# Antibody Fv edits against a Patescibacteria PfEMP1 N-terminal segment domain protein

The target was a protein from the Patescibacteria group, annotated as containing a Plasmodium falciparum erythrocyte membrane protein-1 N-terminal segment domain. The sequence used may be a single domain of it. The site was largely helical, comprising the N-terminus, a lysine-rich stretch, and a hydrophobic patch bordered by acidic residues.

Target sequence: MSFFKNFLMKKLLKSKMKDIPEAEQEKMLNAIEKNPDFFQNIASEVQAKMKEGKDQMTATMEVMQKHQDELKKIMNN

Starting Fv: VH: QVQLVQSGAEVKKPGASVKVSCKASGYTFTSFEMHWVRQAPGQGLEWMGYIYPKDGDTKYNEKFKGKATMTSDTSASTAYMELSSLRSDDTAVYYCARATPILPGELRYWGQGTTVTVSS VL: DIVMTQSPSTLSASVGDRVTITCKASQSIDDFLAWYQQKPGKAPKLLISDVKRRQSGVPSRFSGSGSGTEFTLTISSLQPDDFATYFCQQSYGDTLTFGQGTKLEIK

Here is the predicted structure of the unmutated complex.
């Protein structure tokens, strides 16, 4: 499933982007550009948890926590 | 660096078909949607649709359903758009453009365009 | 279908002028709005994402503003390189639509 079709993920990512400083926004965009499959997997895992009945915030937090070490490495590059 | 290189200009007669190619390099081809945008002479930009090469999923602007067919060959990192039953008002420049992953629908990288001329 | 209407269709201006181009959406598109620049014979170039986020290499004289249904692109001091056609584009939902374009010409 394409990243573009995930409207909830679009809205979530834009909301998160607004909450962080502009310099950190650019860092996040670069990380996604360089690691597209990693972030696509995160989106897919969030969707799977929501299909199981979890709300979007809970699903997103669980998936991000699961991948936090990899995310930290990607963001520090 | 991301690069999209399109096939050369085409001159066709009404009723024919044409297949435009867009060869991608500098990124993981399967991970990003490839969009097609047309521009008739002296006119604005018109979104035609996209393909997601990872699974072949497509979305078409309703105006182009039945006219355009979007495909890809992942082994060649190449997207294609075929136009069938060409008419003179299909004369335009056709662009491929890659979406960004986080702000979908924003087309950061563009091919050079392919001019398709349909005349009798 | 979300219709994007730009005004003006053509704008004549001089180097150093401040110019403003307006884009109106037929329904709210939140901040899913981008601006493109296109010079004759060239592909469009993405200038601004998210209403106001300039792309790398875009001069600071370009700025975007607005929300919901009304958006503007402003060039604070027009330079010779800025004479081009400008398009807005919405990406709300699962389809894309462009405004009809604004041709910025030298006076």
């Amino acid at each position: 499933m394409s990243f573009f079709k995930n409207f909830l993920m679009k809205k979530l990512l834009k909301s998160k982007m607004k909450d962080i400083p502009e310099a950190e926004q650019e860092k996040m965009l670069n990380a996604i550009e360089k690691n597209p499959d990693f972030f696509q997997n995160i989106a897919s895992e969030v969707q799977a948890k929501m299909k199981e009945g979890k709300d979007q915030m809970t699903a997103t937090m669980e998936v991000m926590q699961k991948h936090q070490d990899e995310l930290k490495k990607i963001m520090n590059n | 660096q991301v690069q999209l290189v399109q096939s050369g200009a085409e001159v066709k007669k009404p009723g024919a078909s044409v297949k435009v190619s867009c060869k991608a390099s500098g990124y993981t081809f399967t991970s990003f949607e490839m969009h097609w945008v047309r521009q008739a002479p002296g006119q604005g930009l018109e979104w035609m649709g996209y393909i997601y090469p990872k699974d072949g999923d497509t979305k078409y602007n309703e105006k182009f359903k039945g006219k355009a067919t979007m495909t890809s060959d992942t082994s060649a990192s190449t997207a294609y758009m075929e136009l069938s039953s060409l008419r003179s008002d299909d004369t335009a420049v056709y662009y491929c453009a890659r979406a960004t992953p986080i702000l979908p629908g924003e087309l950061r990288y563009w091919g050079q365009g392919t001019t398709v001329t349909v005349s009798s | 279908d979300i219709v994007m209407t730009q005004s003006p269709s053509t704008l004549s201006a001089s180097v150093g002028d401040r110019v403003t181009i307006t884009c109106k959406a037929s329904q709210s598109i939140d901040d899913f709005l981008a601006w493109y620049q296109q010079k004759p014979g060239k592909a469009p170039k993405l200038l601004i994402s998210d209403v106001k986020r300039r792309q790398s290499g875009v001069p600071s004289r370009f700025s975007g503003s607005g929300s919901g249904t009304e958006f503007t692109l402003t060039i604070s001091s027009l330079q010779p390189d800025d004479f081009a056609t400008y398009f807005c584009q919405q990406s709300y939902g699962d389809t894309l639509t462009f405004g009809q374009g604004t041709k910025l010409e030298i006076k």

All structures and binding outcomes described here came from prediction, and none was measured. Residues are numbered sequentially along each chain, without an antibody numbering scheme. Each trial was built on and compared with the template, meaning the best design up to that point.

## The hydrophobic patch and its charged borders

Trial 1 paired heavy-chain I102T with light-chain D50E. Ile102 had rested against target Leu13, Met17, Leu29 and Ile32, while Asp50 had formed a salt bridge with target Lys14. Predicted binding was reduced, and the complex could not be modelled reliably. A small, polar threonine probably suited the hydrophobic patch poorly, although the longer light-chain acid may also have contributed.

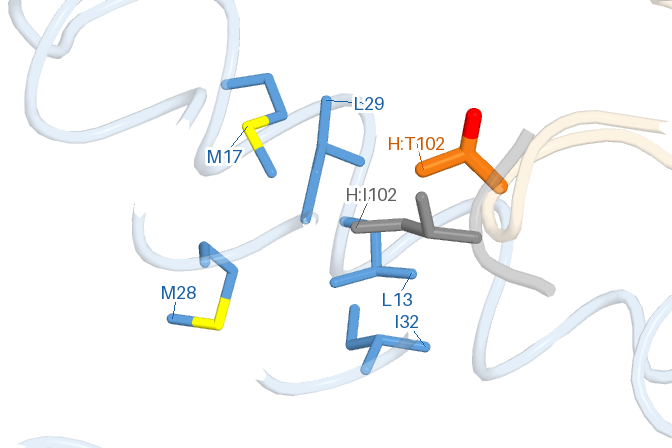
Heavy-chain I102T is shown with the old side chain in gray, the new one in orange, and target Leu13, Met17, Met28, Leu29 and Ile32 in blue. Only one of the repeated predictions is pictured each time, with dashes for its possible hydrogen bonds; some don't hold up in repeat predictions, and the text doesn't count them.

Trial 2 made the single edit heavy-chain S31R, at a serine that had touched target Pro36 and hydrogen-bonded to target Asp37. The variant scored below the template and gave no dependable pose. Arginine could in principle pair with that aspartate, but may have been too long for a contact made at serine's range.

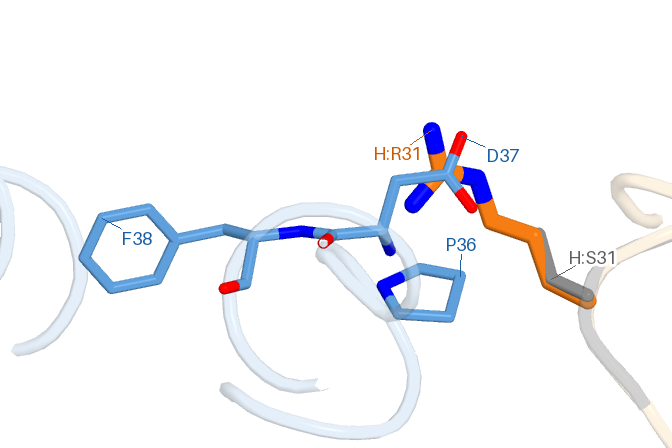
Heavy-chain S31R is overlaid on the template's pose near target Pro36, Asp37 and Phe38.

Trial 3 combined heavy-chain P101Y with light-chain D31L and Y92Q. Pro101 had contacted target Phe3 and Ile32, Asp31 had paired with target Lys14 and Lys18, and Tyr92 had lain against target Phe7. The set was predicted to be strongly deleterious, leaving the Fv's placement uncertain. Added bulk in CDR-H3 and a lost negative charge were both plausible causes, but their effects could not be separated.

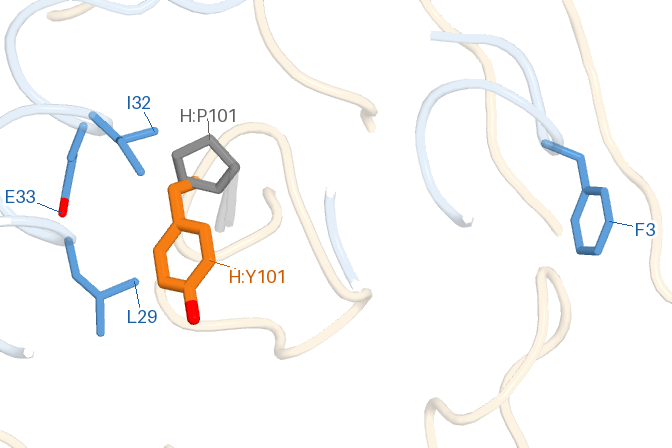
Heavy-chain P101Y is shown with target Phe3, Leu29, Ile32 and Glu33.

## The N-terminus and nearby lysines

In trial 4, heavy-chain D57E and light-chain D50K replaced aspartates that had formed salt bridges with target Lys5 and Lys14, respectively. Predicted binding fell sharply, and no trustworthy complex emerged. The charge reversal facing target Lys14 was the likelier problem, though it was not tested alone.

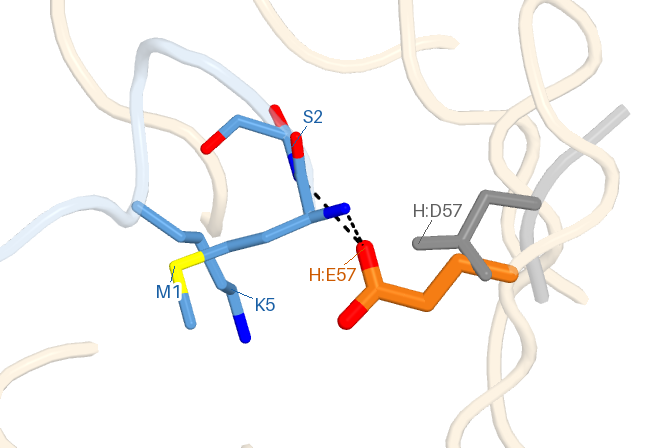
Heavy-chain D57E is shown with target Met1, Ser2 and Lys5.

Trial 5 introduced heavy-chain E33D and light-chain Y92I. The glutamate had touched target Ser2 and Phe4, hydrogen-bonding to the serine and to the phenylalanine's backbone, and the tyrosine had contacted target Phe7. The pair was predicted to be beneficial, and both edits entered the template.

Heavy-chain Asp33 kept only the bond to target Ser2. Light-chain Ile92 still met target Phe7 and added a backbone hydrogen bond to target Lys10, while target Lys5 gained contacts with the heavy-chain Thr58 backbone and light-chain Asp94. The smaller side chains may have let the Fv settle closer, but neither edit could be credited individually.

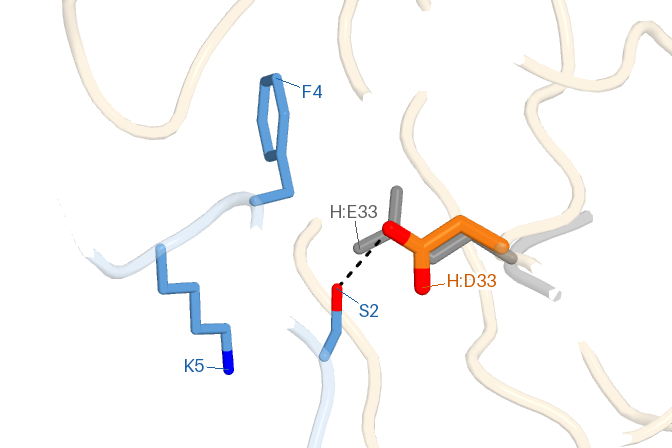
Heavy-chain E33D is shown with target Ser2, Phe4 and Lys5.

## CDR-H3 and the acidic and basic flanks

Trial 6 joined heavy-chain T100R to light-chain G93P. Thr100 had made no consistent target contact, whereas the Gly93 backbone had hydrogen-bonded to target Lys10. Together the edits were predicted to diminish binding. Arg100 formed salt bridges with target Glu26 and Glu33 and also reached target Leu29 and Asn30. However, Pro93 only grazed target Lys10, and heavy-chain Tyr50 and Pro104 came away from target Phe4. These losses apparently outweighed the new charge pairing.

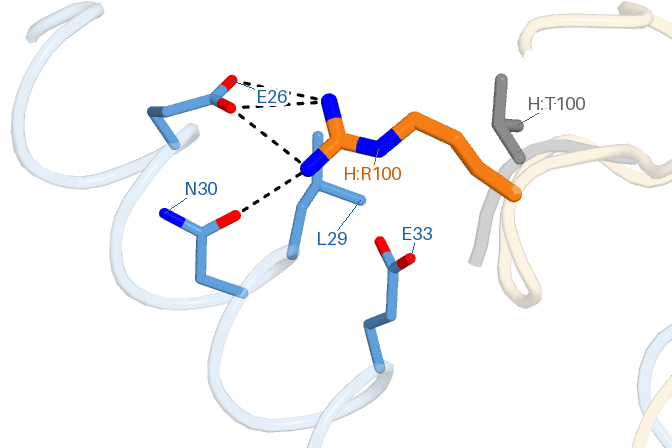
Heavy-chain T100R is shown with target Glu26, Leu29, Asn30 and Glu33.

Trial 7 tested heavy-chain T100R alongside heavy-chain P104A, at a proline that had lain against target Phe4 and Lys10. Predicted binding was essentially unchanged, so neither edit was adopted. Arg100 made the same contacts as in trial 6, and Ala104 retained target Phe4. Heavy-chain Tyr109 gained a hydrogen bond to target Glu33, but heavy-chain Tyr50 and Thr58 lost their contacts with target Phe4 and Lys5, respectively. Gains and losses seemed to cancel.

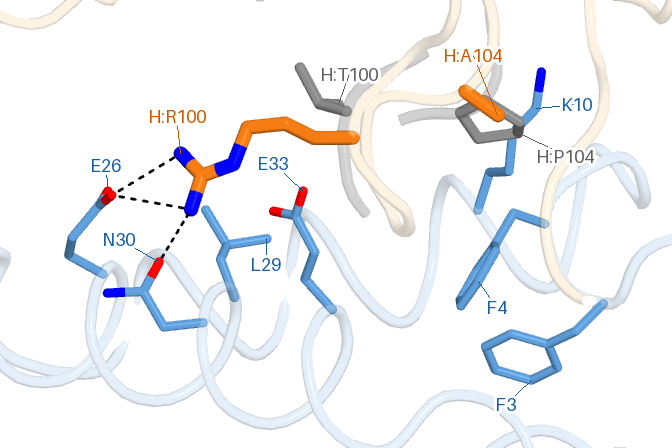
Heavy-chain T100R and P104A are shown with target Phe3, Phe4, Lys10, Glu26, Leu29, Asn30 and Glu33.

Trial 8 comprised heavy-chain D33P and R98S plus light-chain F32T. Asp33 had hydrogen-bonded to target Ser2, Arg98 had paired with target Glu33, and Phe32 had covered target Phe7, Lys10, Lys11 and Lys14. The variant scored far below the template, with no well-defined binding mode. Each edit removed a contacting group (an acid, a base or an aromatic ring), so any could have been responsible.

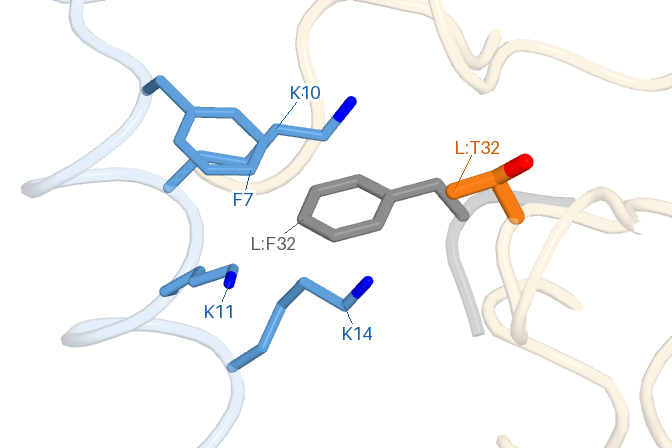
Light-chain F32T is shown with target Phe7, Lys10, Lys11 and Lys14.

In trial 9, the edits were heavy-chain D57S and light-chain D31E. Asp57 had paired with target Lys5, and Asp31 with target Lys14 and Lys18. The combination was predicted to be deleterious. Ser57 made no lasting contact, while Glu31 kept the salt bridge to target Lys18 but held target Lys14 only through a backbone hydrogen bond. Heavy-chain Asp33 and Tyr50 engaged target Lys5 instead, apparently without making up for the lost interactions.

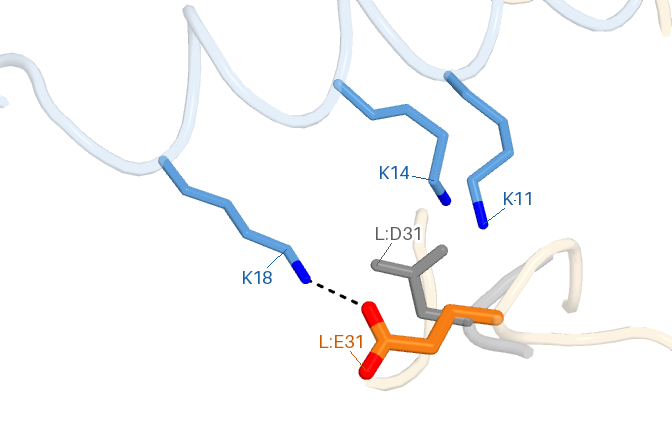
Light-chain D31E is shown with target Lys11, Lys14 and Lys18.

Trial 10 applied D57S, P101V and P104A to the heavy chain. Asp57 had paired with target Lys5, Pro101 had touched target Ile32 and Glu33, and Pro104 had touched target Phe4 and Lys10. Predicted binding was greatly reduced, and the pose was too uncertain to interpret. Losing the acid was a possible cause, in line with trial 9, and the result did not show that either proline was required.

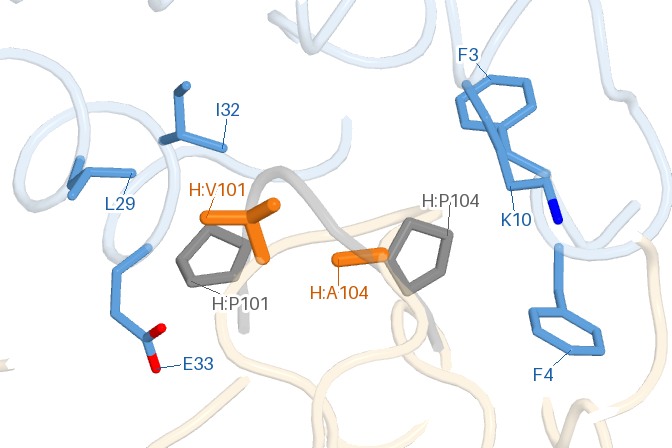
Heavy-chain P101V and P104A are overlaid on the template's pose with target Phe3, Phe4, Lys10, Leu29, Ile32 and Glu33.

Trial 11 made the single edit heavy-chain I102W, where isoleucine had contacted target Leu13, Met17, Leu29 and Ile32. It was predicted to boost binding and was carried forward. Trp102 kept target Leu13 and Ile32 and reached target Phe39. Elsewhere, heavy-chain His35, Tyr52 and Lys59 gained contacts with target Phe4, Met1 and Lys5, respectively. The broad indole ring probably filled the hydrophobic patch more fully, which also fitted the poor showing of the threonine-containing variant in trial 1.

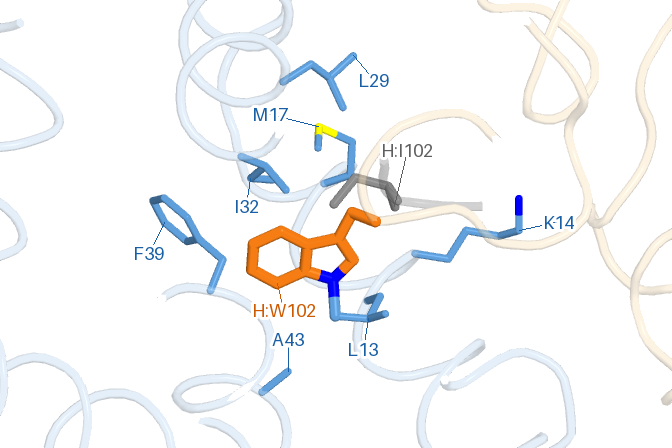
Heavy-chain I102W is shown with target Leu13, Met17, Leu29, Ile32 and Phe39.

Trial 12 tested heavy-chain T100R alone, at a threonine that still had no regular partner on the target. It scored below the template. Arg100 paired with target Glu26 and contacted target Leu29 and Asn30, but heavy-chain Tyr52 lost its hydrogen bond to target Met1, and heavy-chain Thr58 and Lys59 lost contacts with target Lys5. Every variant with this arginine gave up some N-terminal contacts, suggesting that engaging the acidic flank here came at a cost across the interface.

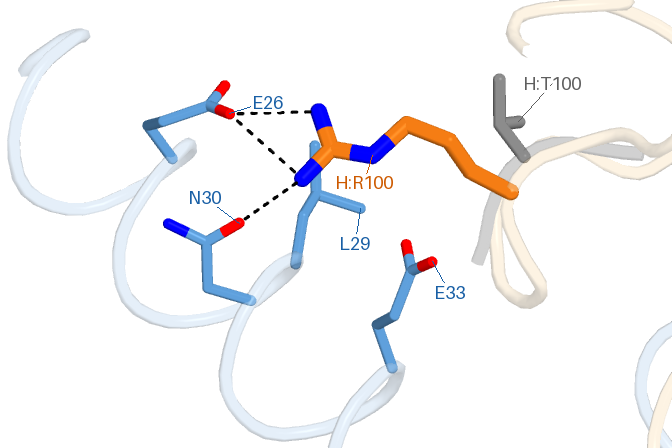
Heavy-chain T100R is shown near target Glu26, Leu29, Asn30 and Glu33.

## The lysine-rich helix and adjoining loops

Trial 13 combined light-chain F32D and T95V. Phe32 had lain across target Lys10, Lys11 and Lys14, while Thr95 had only brushed target Phe4. The edits were predicted to diminish binding severely. Asp32 formed salt bridges with target Lys10 and Lys14, and Val95 had no stable contact. The Fv also shifted, separating heavy-chain His35 and Tyr50 from target Phe4 and heavy-chain Asp57 from target Lys5. Lysines have long hydrocarbon stems, and a ring resting on them may have positioned the Fv better than charge pairing did, although T95V could share the blame.

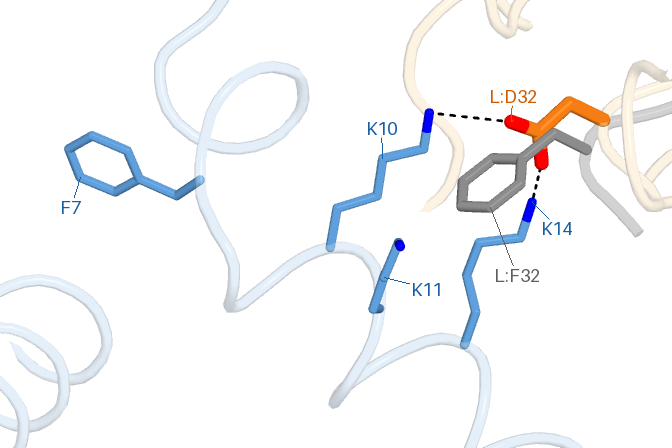
Light-chain F32D is shown with target Phe7, Lys10, Lys11 and Lys14.

Trial 14 paired heavy-chain L103K with light-chain F32W. Leu103 had touched target Lys14, and Phe32 had covered target Lys10, Lys11 and Lys14. This variant scored far below the template and could not be placed with confidence. The added lysine may have been repelled by the basic helix, or tryptophan may have been too bulky there.

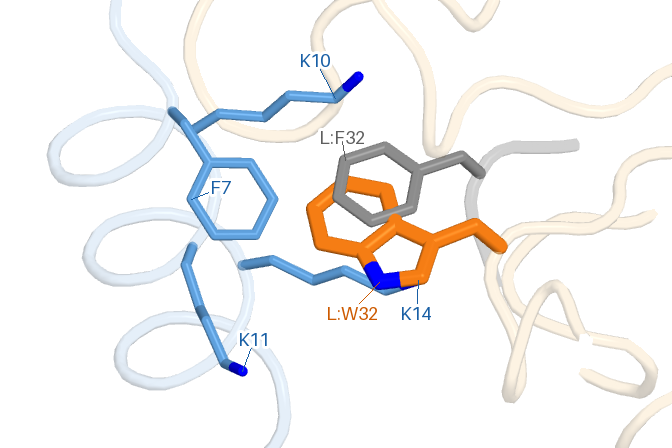
Light-chain F32W is shown with target Phe7, Lys10, Lys11 and Lys14.

Trial 15 brought together heavy-chain P101V and P104A and light-chain I92E. Pro101 had contacted target Ile32 and Glu33, and Pro104 had contacted target Phe3, Phe4 and Lys10. Ile92 had met target Phe7, with a backbone hydrogen bond to target Lys10. Predicted binding was improved, and all three edits joined the template.

The edited residues' own contacts did not explain the gain. Val101 kept the proline's partners, Ala104 only skimmed target Phe4, and Glu92 lay at the fringe of target Phe7, Lys10 and Lys11. Elsewhere, heavy-chain Trp102 gained target Phe3 and heavy-chain Asp57 gained target Met1 and Ser2, though some other contacts lapsed. Removing the rigid prolines may have let CDR-H3 resettle, and the glutamate may have complemented the nearby positive charge. The contrast with trial 10, which had heavy-chain Ser57 and Ile102, suggested that the proline edits had to be judged in context.

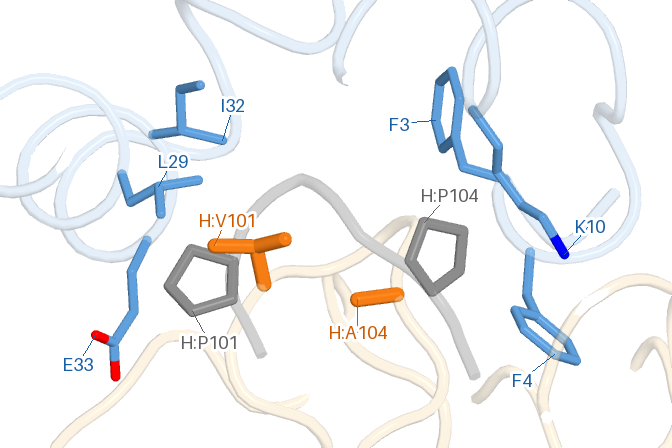
Heavy-chain P101V and P104A are shown with target Phe3, Phe4, Lys10, Leu29, Ile32 and Glu33.

Trial 16 introduced heavy-chain L103Y, at a leucine that by then sat among target Phe3, Met9, Lys10 and Leu13. The edit was predicted to be neutral and was not retained. Tyr103 kept only target Leu13, but heavy-chain Trp102 also reached that residue, and heavy-chain Ser31 and Lys54 engaged target Asp37. Those additions may have offset the reduced local packing.

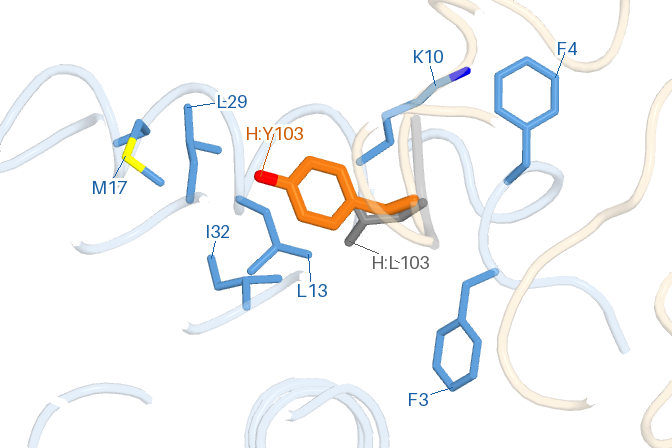
Heavy-chain L103Y is shown with target Phe3, Phe4, Lys10, Leu13, Met17, Leu29 and Ile32.

## The rim of the site

Trial 17 made the single edit heavy-chain R98G, at the arginine that had formed a salt bridge with target Glu33. It was predicted to be strongly deleterious. Gly98 did not engage the target, and heavy-chain Ser31 lost its backbone bond to target Gln40, while heavy-chain Asp57 lost target Met1 and Ser2. A new salt bridge between light-chain Glu92 and target Lys11 did not compensate. The arginine probably anchored this edge and may also have supported the base of CDR-H3, which glycine would loosen.

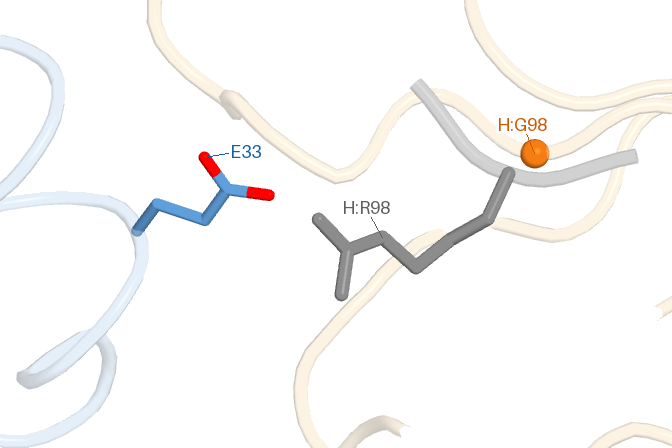
Heavy-chain R98G is shown with target Glu33.

Trial 18 combined heavy-chain Y52E with light-chain D31V and R53K. Tyr52 had rested on target Met1 and Ser2, and Asp31 had only lightly touched target Lys14 and Lys18. Arg53 had hydrogen-bonded to target Gln25 and contacted target Leu29. Predicted binding dropped steeply, and no reliable pose was obtained. Loss of aromatic packing at the N-terminus was one possible explanation, but neither light-chain edit could be excluded.

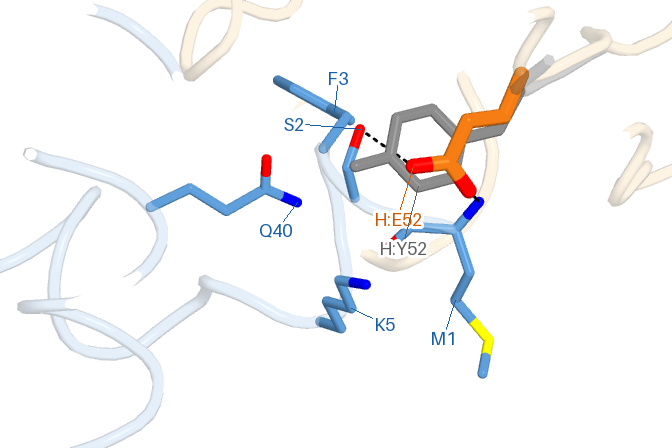
Heavy-chain Y52E is shown with target Met1, Ser2, Phe3, Lys5 and Gln40.

## The whole interface

The best design was the template from trial 15, which differed from the start by heavy-chain E33D, P101V, I102W and P104A and light-chain Y92E. It scored far above the starting Fv, and its interface was predicted with confidence.

Final Fv: VH: QVQLVQSGAEVKKPGASVKVSCKASGYTFTSFDMHWVRQAPGQGLEWMGYIYPKDGDTKYNEKFKGKATMTSDTSASTAYMELSSLRSDDTAVYYCARATVWLAGELRYWGQGTTVTVSS VL: DIVMTQSPSTLSASVGDRVTITCKASQSIDDFLAWYQQKPGKAPKLLISDVKRRQSGVPSRFSGSGSGTEFTLTISSLQPDDFATYFCQQSEGDTLTFGQGTKLEIK

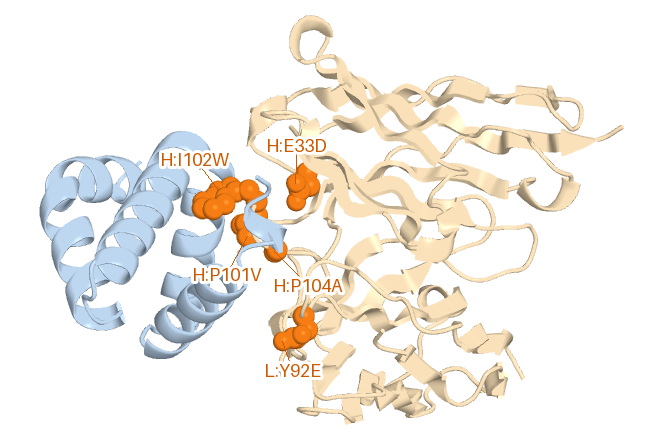
The final complex is shown with the target in pale blue, the Fv in pale orange, and side chains that differ from the start as orange spheres.

Overall, the predictions favored a hydrophobic CDR-H3 tip flanked by complementary charges. The clearest evidence, from single edits, supported a large aromatic at heavy-chain position 102, against target Ile32 and Phe39, and arginine at heavy-chain position 98, opposite target Glu33. Heavy-chain position 103 accepted leucine or tyrosine. Heavy-chain Val101 and Ala104 were favored only as part of a combination that included heavy-chain Trp102 and Asp57 and light-chain Glu92.

Less directly, the combined edits favored keeping light-chain Phe32 across the target's lysine stems, with short acids at light-chain position 50 and heavy-chain position 57 facing target Lys14 and Lys5. The target's N-terminus was held in the best model by heavy-chain Asp33, Tyr50 and Tyr52, among others.

The predictions argued against arginine at heavy-chain positions 31 and 100 and, more tentatively, against placing positive charge beside the lysine-rich helix or replacing hydrophobic contacts at heavy-chain position 102 and light-chain position 32 with small polar residues. A new salt bridge was not enough to improve predicted binding when contacts at the target's N-terminus were lost along with it.